Interviewer: The target is the plasmid stabilization protein from Flavobacterium: MGLKIYWTDSAKIEVKSIYVFFKRETSAVVAKKFIKEITDQVKLLIDQPYLGKVDQQLIGSSREFRHLIYGNYKIIYWLNIDNDQVEIWDVFDCRQEPLKIKRTK

The starting nanobody, numbered sequentially along its chain, is: QVQLVESGGGLVQAGGTLKLSCAASGSTFGIKIMAWYRQAPGKQRELVASILSDVLTIYADSVKGRFTISKDNAENTLYLRMNSLKPEDTAVYYCKASSLYRGISSEYWGQGTQVTVSS

The predicted pose of the binder on its target:
């Protein structure tokens, strides 16, 4: 597949927030390792774009969002197949803020 | 508000095994990191092992291959299985939880459990 990963500005901000927290509580080396684990999950979507499940909490939005899970984090994505893109829309702790991802516009 | 209670410490011969437990109660939803620290007499408290977001485990070099950190999410209990114990592992072992909720971070510590490894 010729799919390309695209990160929304919102998703980039969330990943940075995760990095800052883990760096503060552990170290830069450990925080970078955790972020690499998240980005490696996303890279699987290049060859397996349907790997994630349809997100039931986002049913009714203008896009059919899917998610991957890494630890307690949910990675929200949308398959823009017509433009050969996998768009990463959010990364968040699914046990704390299940409705945070209502930003669809 | 998180409360942490450690248990499972005691006296053991060198080469022996212990399993420490840390029961977490209260508002545990915000916990992102759980860890074991230890403090030997006259020394600074040091990280032994941590688990980030219930998936990524990190170990101090001095315990790699001998200690295993794990968590039972159904019981909100953190474990440390300690094999091949050495006298230098003698310390008070502390459970720590690090939380983040709506941009506010907090840390919580248990009271500690004594581990003594005799030669």
């Amino acid at each position: 597949m010729g799919l390309k990963i695209y990160w929304t500005d919102s998703a980039k901000i969330e990943v940075k927030s995760i990095y800052v927290f883990f760096k503060r509580e552990t170290s830069a080396v450990v925080a970078k390792k955790f972020i690499k684990e998240i980005t490696d999950q996303v890279k699987l979507l290049i060859d397996q774009p349907y790997l994630g499940k349809v997100d039931q909490q986002l049913i009714g939005s203008s896009r059919e969002f899917r998610h991957l899970i890494y630890g307690n984090y949910k990675i929200i994505y949308w398959l823009n197949i017509d433009n050969d893109q996998v768009e990463i829309w959010d990364v968040f702790d699914c046990r704390q803020e299940p409705l945070k991802i209502k930003r669809t516009k | 508000q998180v409360q942490l209670v450690e248990s499972g410490g005691g006296l053991v011969q060198a080469g022996g095994t212990l399993k420490l437990s840390c029961a977490a109660s209260g508002s545990t939803f915000g916990i992102k990191i759980m860890a074991w620290y230890r403090q030997a007499p006259g020394k600074q408290r040091e990280l032994v092992a941590s688990i980030l977001s219930d998936v990524l485990t990190i170990y101090a070099d001095s315990v790699k291959g001998r200690f295993t950190i794990s968590k039972d999410n159904a019981e909100n209990t953190l474990y440390l299985r300690m094999n091949s114990l050495k006298p230098e592992d003698t310390a008070v072992y502390y459970c720590k939880a690090s939380s983040l909720y709506r941009g506010i971070s907090s840390e919580y510590w248990g009271q500690g459990t004594q581990v003594t490894v005799s030669s």

Designer: All structures and outcomes here are computed predictions, and none is confirmed by experiment.

Interviewer: What does D54G do in the binder's CDR2?

Designer: The ranking is about the same. Aspartate forms a hydrogen bond with target N72 and a salt bridge with target R95, while glycine makes no lasting contact. Those links appear to add little overall. The starting design remains the running best.

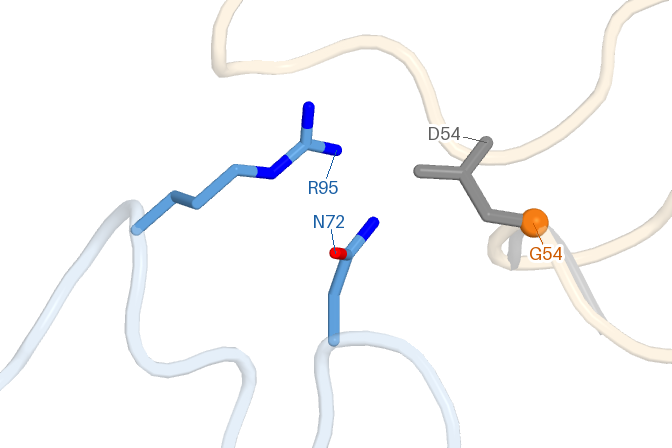
D54G near target N72 and R95, with the old side chain gray, the new one orange and target residues blue. In every panel, a dashed line is a polar contact in that particular model; the text counts only contacts that most of the models share.

Interviewer: And S53A, next door?

Designer: It ranks higher and becomes the running best. Like serine, alanine rests against target F34 and Y73. The serine's hydrogen bond to the backbone of target N72 gives way to bonds from the binder's own backbone, and binder D54 now nestles against N72 too. Removing the hydroxyl probably lets the loop sit more snugly beside the aromatic rings.

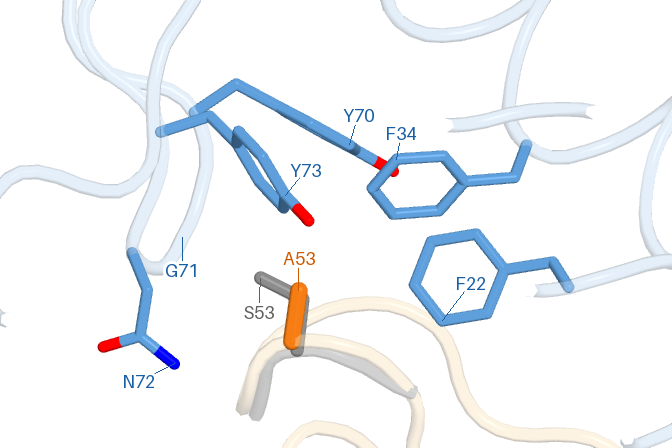
S53A among target F34, N72 and Y73.

Interviewer: What about A53Q at that same position?

Designer: The modelled interaction gets much weaker, with no reliable placement of the binder. Glutamine is probably too long and polar for the space alanine fills by target F34 and Y73. A53 stays.

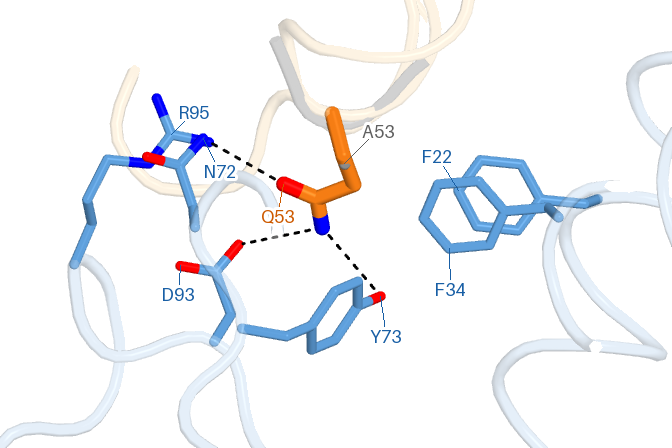
A53Q with target F34, N72 and Y73.

Interviewer: How does A53S fare with S98A and L100F in CDR3?

Designer: Far lower in the ranking, and the predicted complex is uncertain. Serine 53 reverses the earlier gain, alanine cannot make S98's hydrogen bond to target E25, and phenylalanine adds bulk where L100 meets target F21. The starting design accommodates serine 53, so I suspect the CDR3 changes contribute, but their effects cannot be separated.

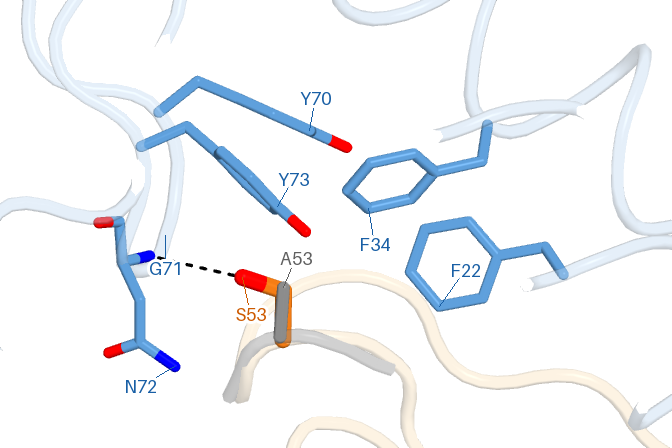
A53S beside target F34, N72 and Y73.

Interviewer: What happens with L100Y alone?

Designer: It is expected to reduce affinity. Tyrosine keeps the contact with target F21, reaches S17 and I18, and hydrogen bonds to E14 and S17. Elsewhere, binder K32 gains contacts with target N72, but binder L52 loses target V30 and binder D54 fits less closely against N72. The larger ring may shift the binder at CDR2's expense, so L100 stays.

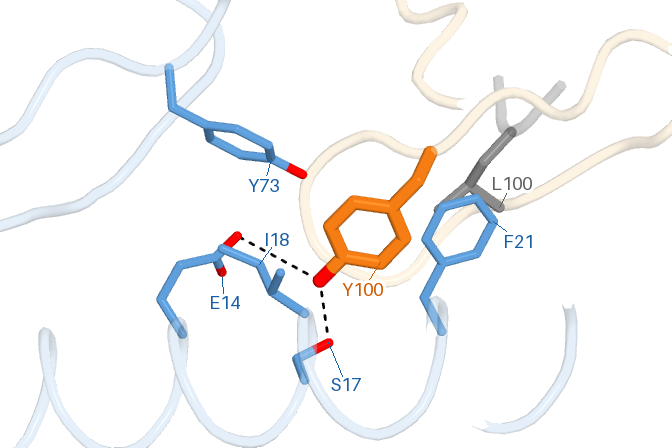
L100Y with target E14, S17, I18 and F21.

Interviewer: Take I31Y in CDR1, together with V55I and L100I.

Designer: That design ranks much lower and has no dependable binding geometry. In the running best, the backbone of I31 bonds to target R95, V55 lies against target Y70 and G71, and L100 against target F21. The replacements are larger or differently branched and may disturb that fit, though no single one can be blamed.

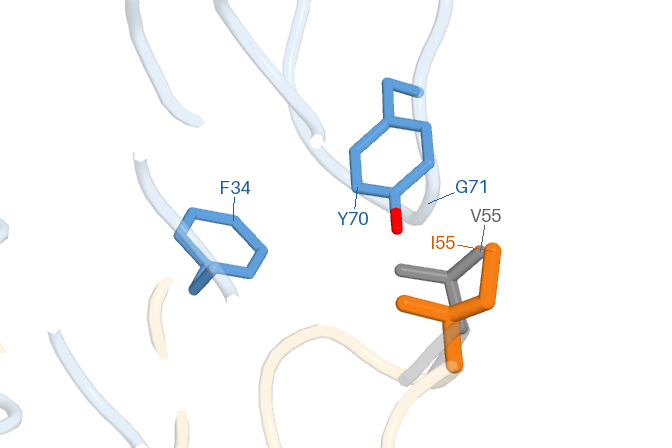
V55I near target F34, Y70 and G71.

Interviewer: And T28I, K32Q and L100A?

Designer: The modelled interaction gets weaker. Position 28 only grazes target R95 either way, and A100 still reaches target F21. In CDR1, glutamine 32 gives up lysine's salt bridge to target D93 and its contact with F22, while bonding to Y73. Binder K96 gains a salt bridge to target E25, and binder S105 meets F21. The lost charge pair with D93 could matter, but this round does not isolate it.

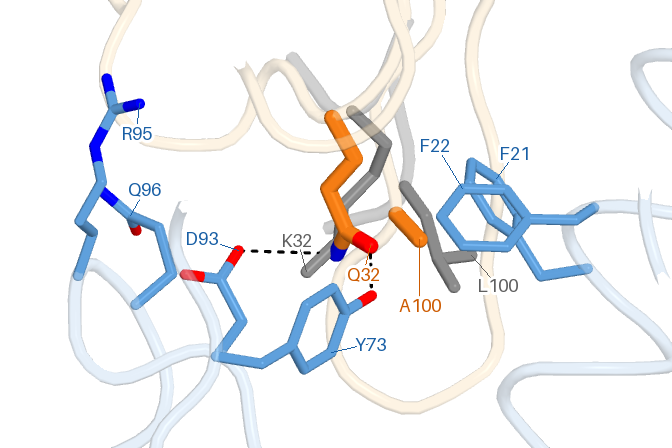
K32Q and L100A with target F21, F22, Y73 and D93.

Interviewer: Back in CDR2, what does L56E do?

Designer: Predicted affinity falls sharply, and the binder finds no convincing position. Leucine lies against target K33 and F34. Glutamate might seem a partner for that lysine, but it presumably replaces useful hydrophobic contact with a charge that is costly to bury beside the ring.

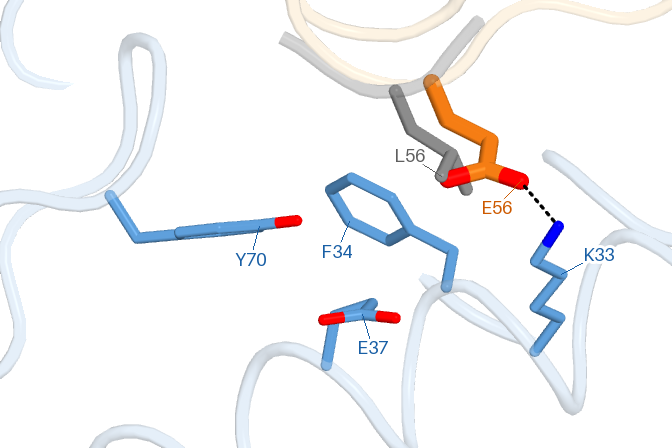
L56E near target K33, F34 and E37.

Interviewer: What about L52I in the same loop?

Designer: It ranks far lower. Leucine spans target F22, V30 and F34, whereas isoleucine keeps the phenylalanines and loses V30. The two are equal in size, so the likely problem is shape: isoleucine branches closer to the backbone and fills this hydrophobic patch differently.

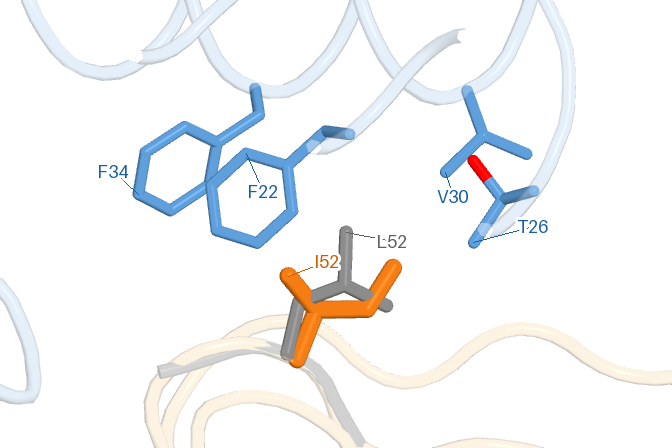
L52I among target F22, V30 and F34.

Interviewer: How do I31N, S99K and Y101R do together?

Designer: The modelled interaction weakens greatly, leaving the arrangement unresolved. Beforehand, I31 bonds to target R95 through its backbone, S99 just brushes target F21, and Y101 has no consistent partner. Such light side-chain contacts don't explain the drop. Altered loop shape or added positive charge are only possibilities.

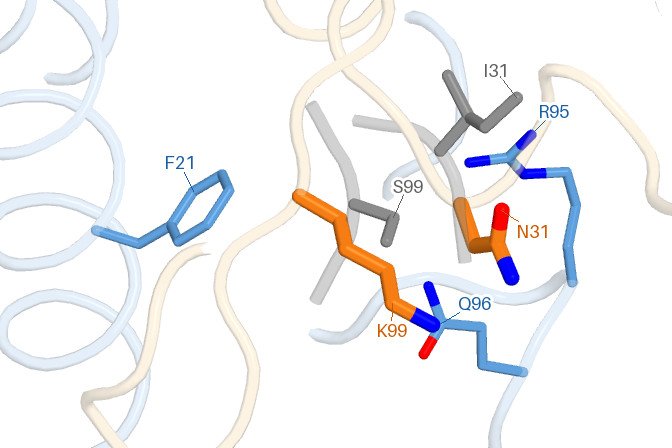
I31N and S99K near target F21, R95 and Q96, with the variant laid onto the earlier design's pose.

Interviewer: Consider I33A, V55L and S105I.

Designer: Together they are expected to reduce affinity greatly, and no trustworthy complex emerges. Alanine shortens I33, which covers target F21, F22 and E25. Leucine enlarges V55 beside target Y70 and G71, and isoleucine removes the S105 hydroxyl that bonds to target R24. Any of these could contribute.

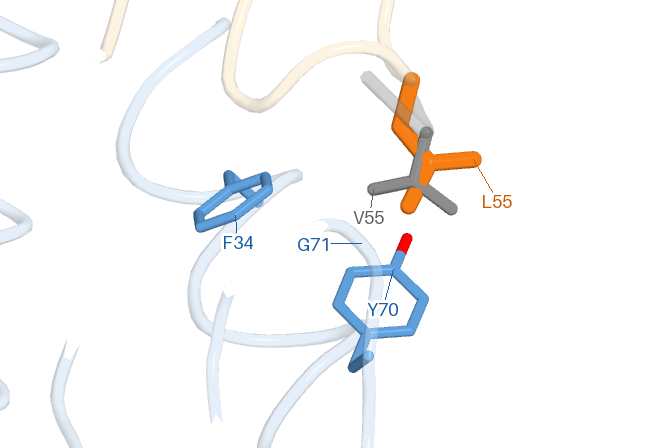
V55L with target F34, Y70 and G71.

Interviewer: And L52T by itself?

Designer: It also ranks far lower, without a credible docked position. Threonine is shorter and more polar than leucine and, like isoleucine, branches near the backbone. Both results suggest that target F22, V30 and F34 favor leucine's reach and shape.

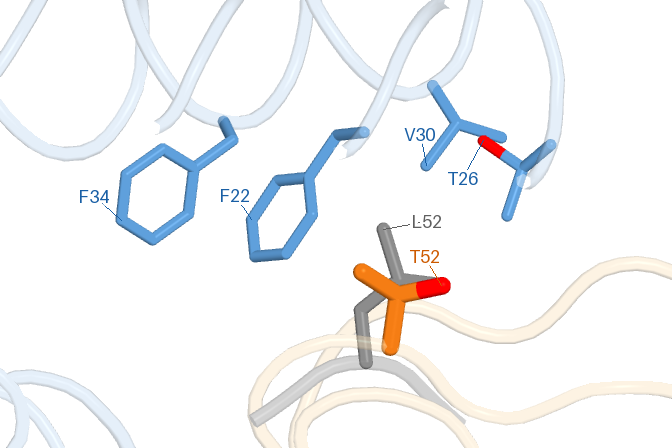
L52T near target F22, V30 and F34.

Interviewer: What comes of V55Y?

Designer: A much weaker modelled interaction, with the binder's placement in doubt. Valine sits against target Y70 and G71, where there may be little room for a ring. That fits the losses in the designs carrying isoleucine or leucine here, though those include other substitutions.

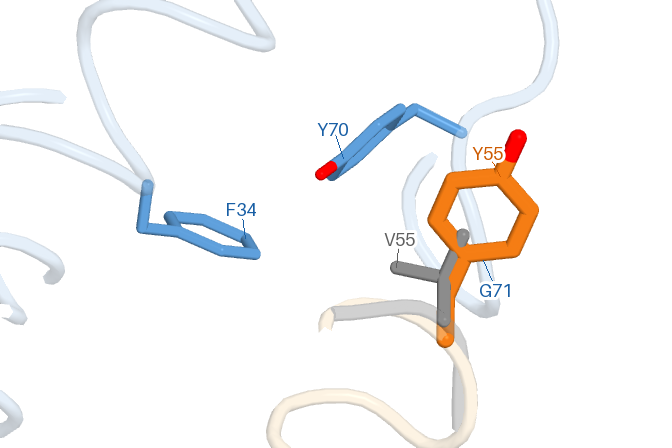
V55Y beside target Y70 and G71.

Interviewer: In CDR3, what is the effect of S98K?

Designer: It ranks lower. Lysine stays against target E25 and replaces serine's hydrogen bond with a salt bridge, and binder E107 no longer sits near the like charge of E25. Both changes look favorable, so the contacts don't explain the loss. The long side chain may be awkward here. The S53A design is still the running best.

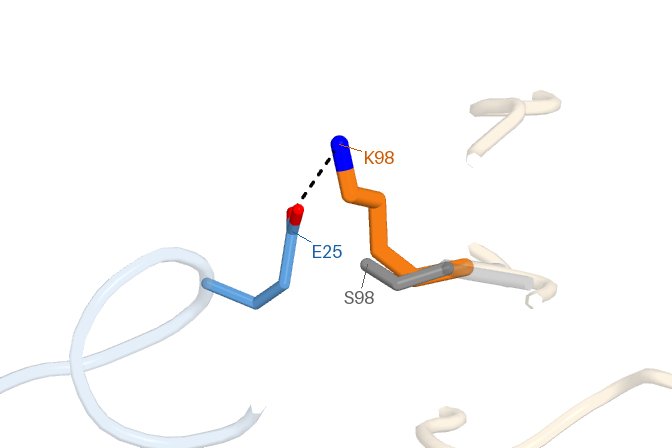
S98K with target E25.

Interviewer: What about combining K32Q, L52I and S99T?

Designer: Expected affinity drops a long way. Q32 trades the salt bridge for hydrogen bonds to target Y73 and D93, I52 again misses target V30, and position 99 still only skims target F21. Binder D54 loses target N72, although binder L100 and S105 gain contacts with target Q96 and F21, respectively. L52I causes a large loss alone, so it may account for much of this one.

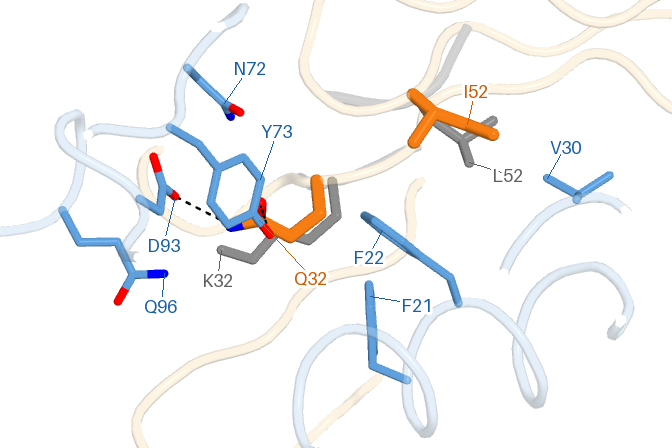
K32Q and L52I with target F22, V30, Y73 and D93.

Interviewer: And K32A alone?

Designer: The modelled interaction gets weaker. Alanine still touches target F21 and F22 but cannot pair with D93. New contacts elsewhere, from binder F29, L52 and K96 to target E97, T26 and E25 respectively, apparently don't compensate. This points to the value of lysine's charge.

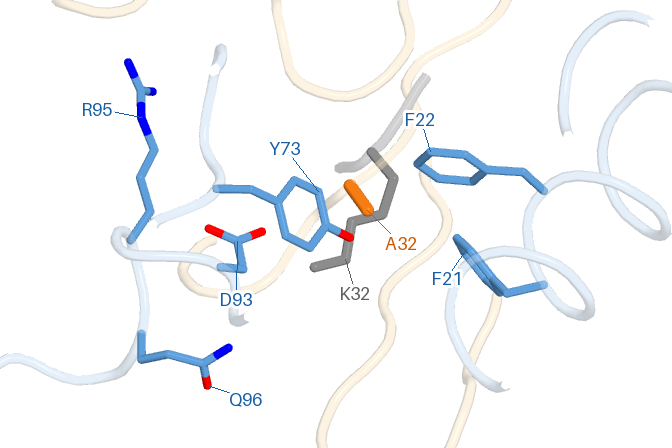
K32A near target F21, F22 and D93.

Interviewer: How does K32S compare with the running best?

Designer: It ranks lower too. Serine contacts target F21, F22 and Y73 and hydrogen bonds to Y73 and D93. CDR2 picks up contacts with target T26 and F34, while binder D54 loses its bond to N72. Across glutamine, alanine and serine, the common loss is the salt bridge, and neutral hydrogen bonds seem unable to replace it. K32 stays.

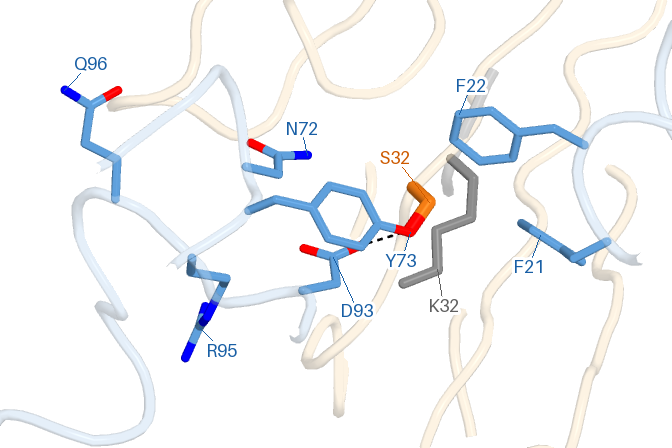
K32S with target F21, F22, Y73 and D93.

Interviewer: What does G30S do in CDR1?

Designer: It is expected to enhance affinity and becomes the running best. Glycine has no regular target contact, and serine only lightly meets target Q96. However, the backbones of binder F29 and L100 gain hydrogen bonds to target R95 and Q96, respectively. The benefit may be indirect, with the less flexible serine steadying the loop.

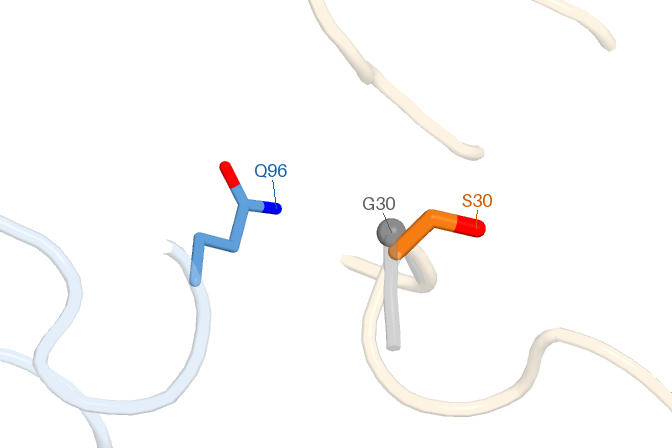
G30S beside target Q96.

Interviewer: On that design, what about F29T, T57K and S98T?

Designer: The combination ranks higher and is carried forward. In CDR1, T29 rests against target R95, replacing F29's backbone hydrogen bond. Position 57 in CDR2 has no stable target contact before or after. T98 stays against target E25 without serine's hydrogen bond, and binder S105 now bonds to E25. The small threonines may fit these polar edges better, but no one substitution can take the credit.

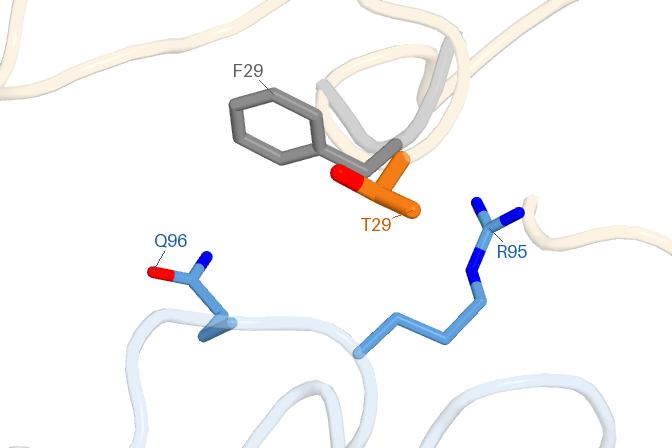
F29T near target R95 and Q96.

Interviewer: Which design is best overall?

Designer: That last one, carrying F29T, G30S, S53A, T57K and S98T. It ranks far higher than the start, and its interface is predicted with confidence. Its sequence is: QVQLVESGGGLVQAGGTLKLSCAASGSTTSIKIMAWYRQAPGKQRELVASILADVLKIYADSVKGRFTISKDNAENTLYLRMNSLKPEDTAVYYCKATSLYRGISSEYWGQGTQVTVSS

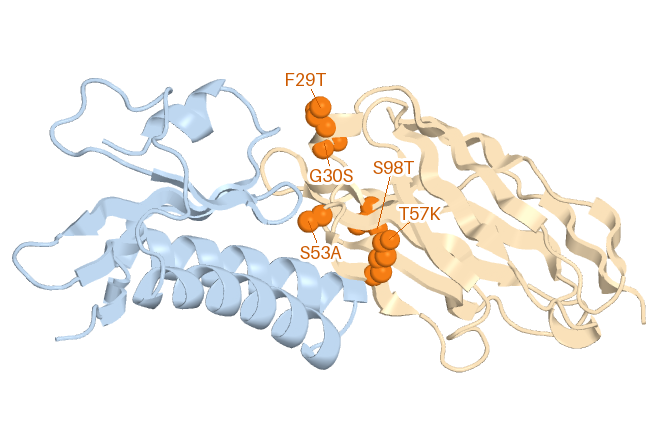
The whole final complex, with the target pale blue, the binder pale orange and side chains that differ from the start as orange spheres.

Interviewer: So what does this target want from a binder?

Designer: The predictions favor a closely fitted hydrophobic core led by CDR2. That means leucine at binder position 52 for target F22, V30 and F34, a small alanine at 53 so the backbone can bond to target N72, compact valine at 55 against target Y70 and G71, and leucine at 56 beside target K33 and F34. Binder I33 and L100 cover target F21, with I33 also reaching F22.

Around that core, they favor a positive charge at binder position 32 for target D93, and serine over glycine at 30. Threonines at 29 and 98 suit target R95 and E25, though they are supported only in combination. Binder D54 appears dispensable, at least in the starting design.

The predictions argue against bulk at binder positions 53, 55 and 100, early branching at 52, a negative charge at 56, a neutral residue at 32 and lysine at 98. On this surface, extra hydrogen bonds or a new salt bridge do not ensure stronger predicted binding, and preserving the fit seems to matter more.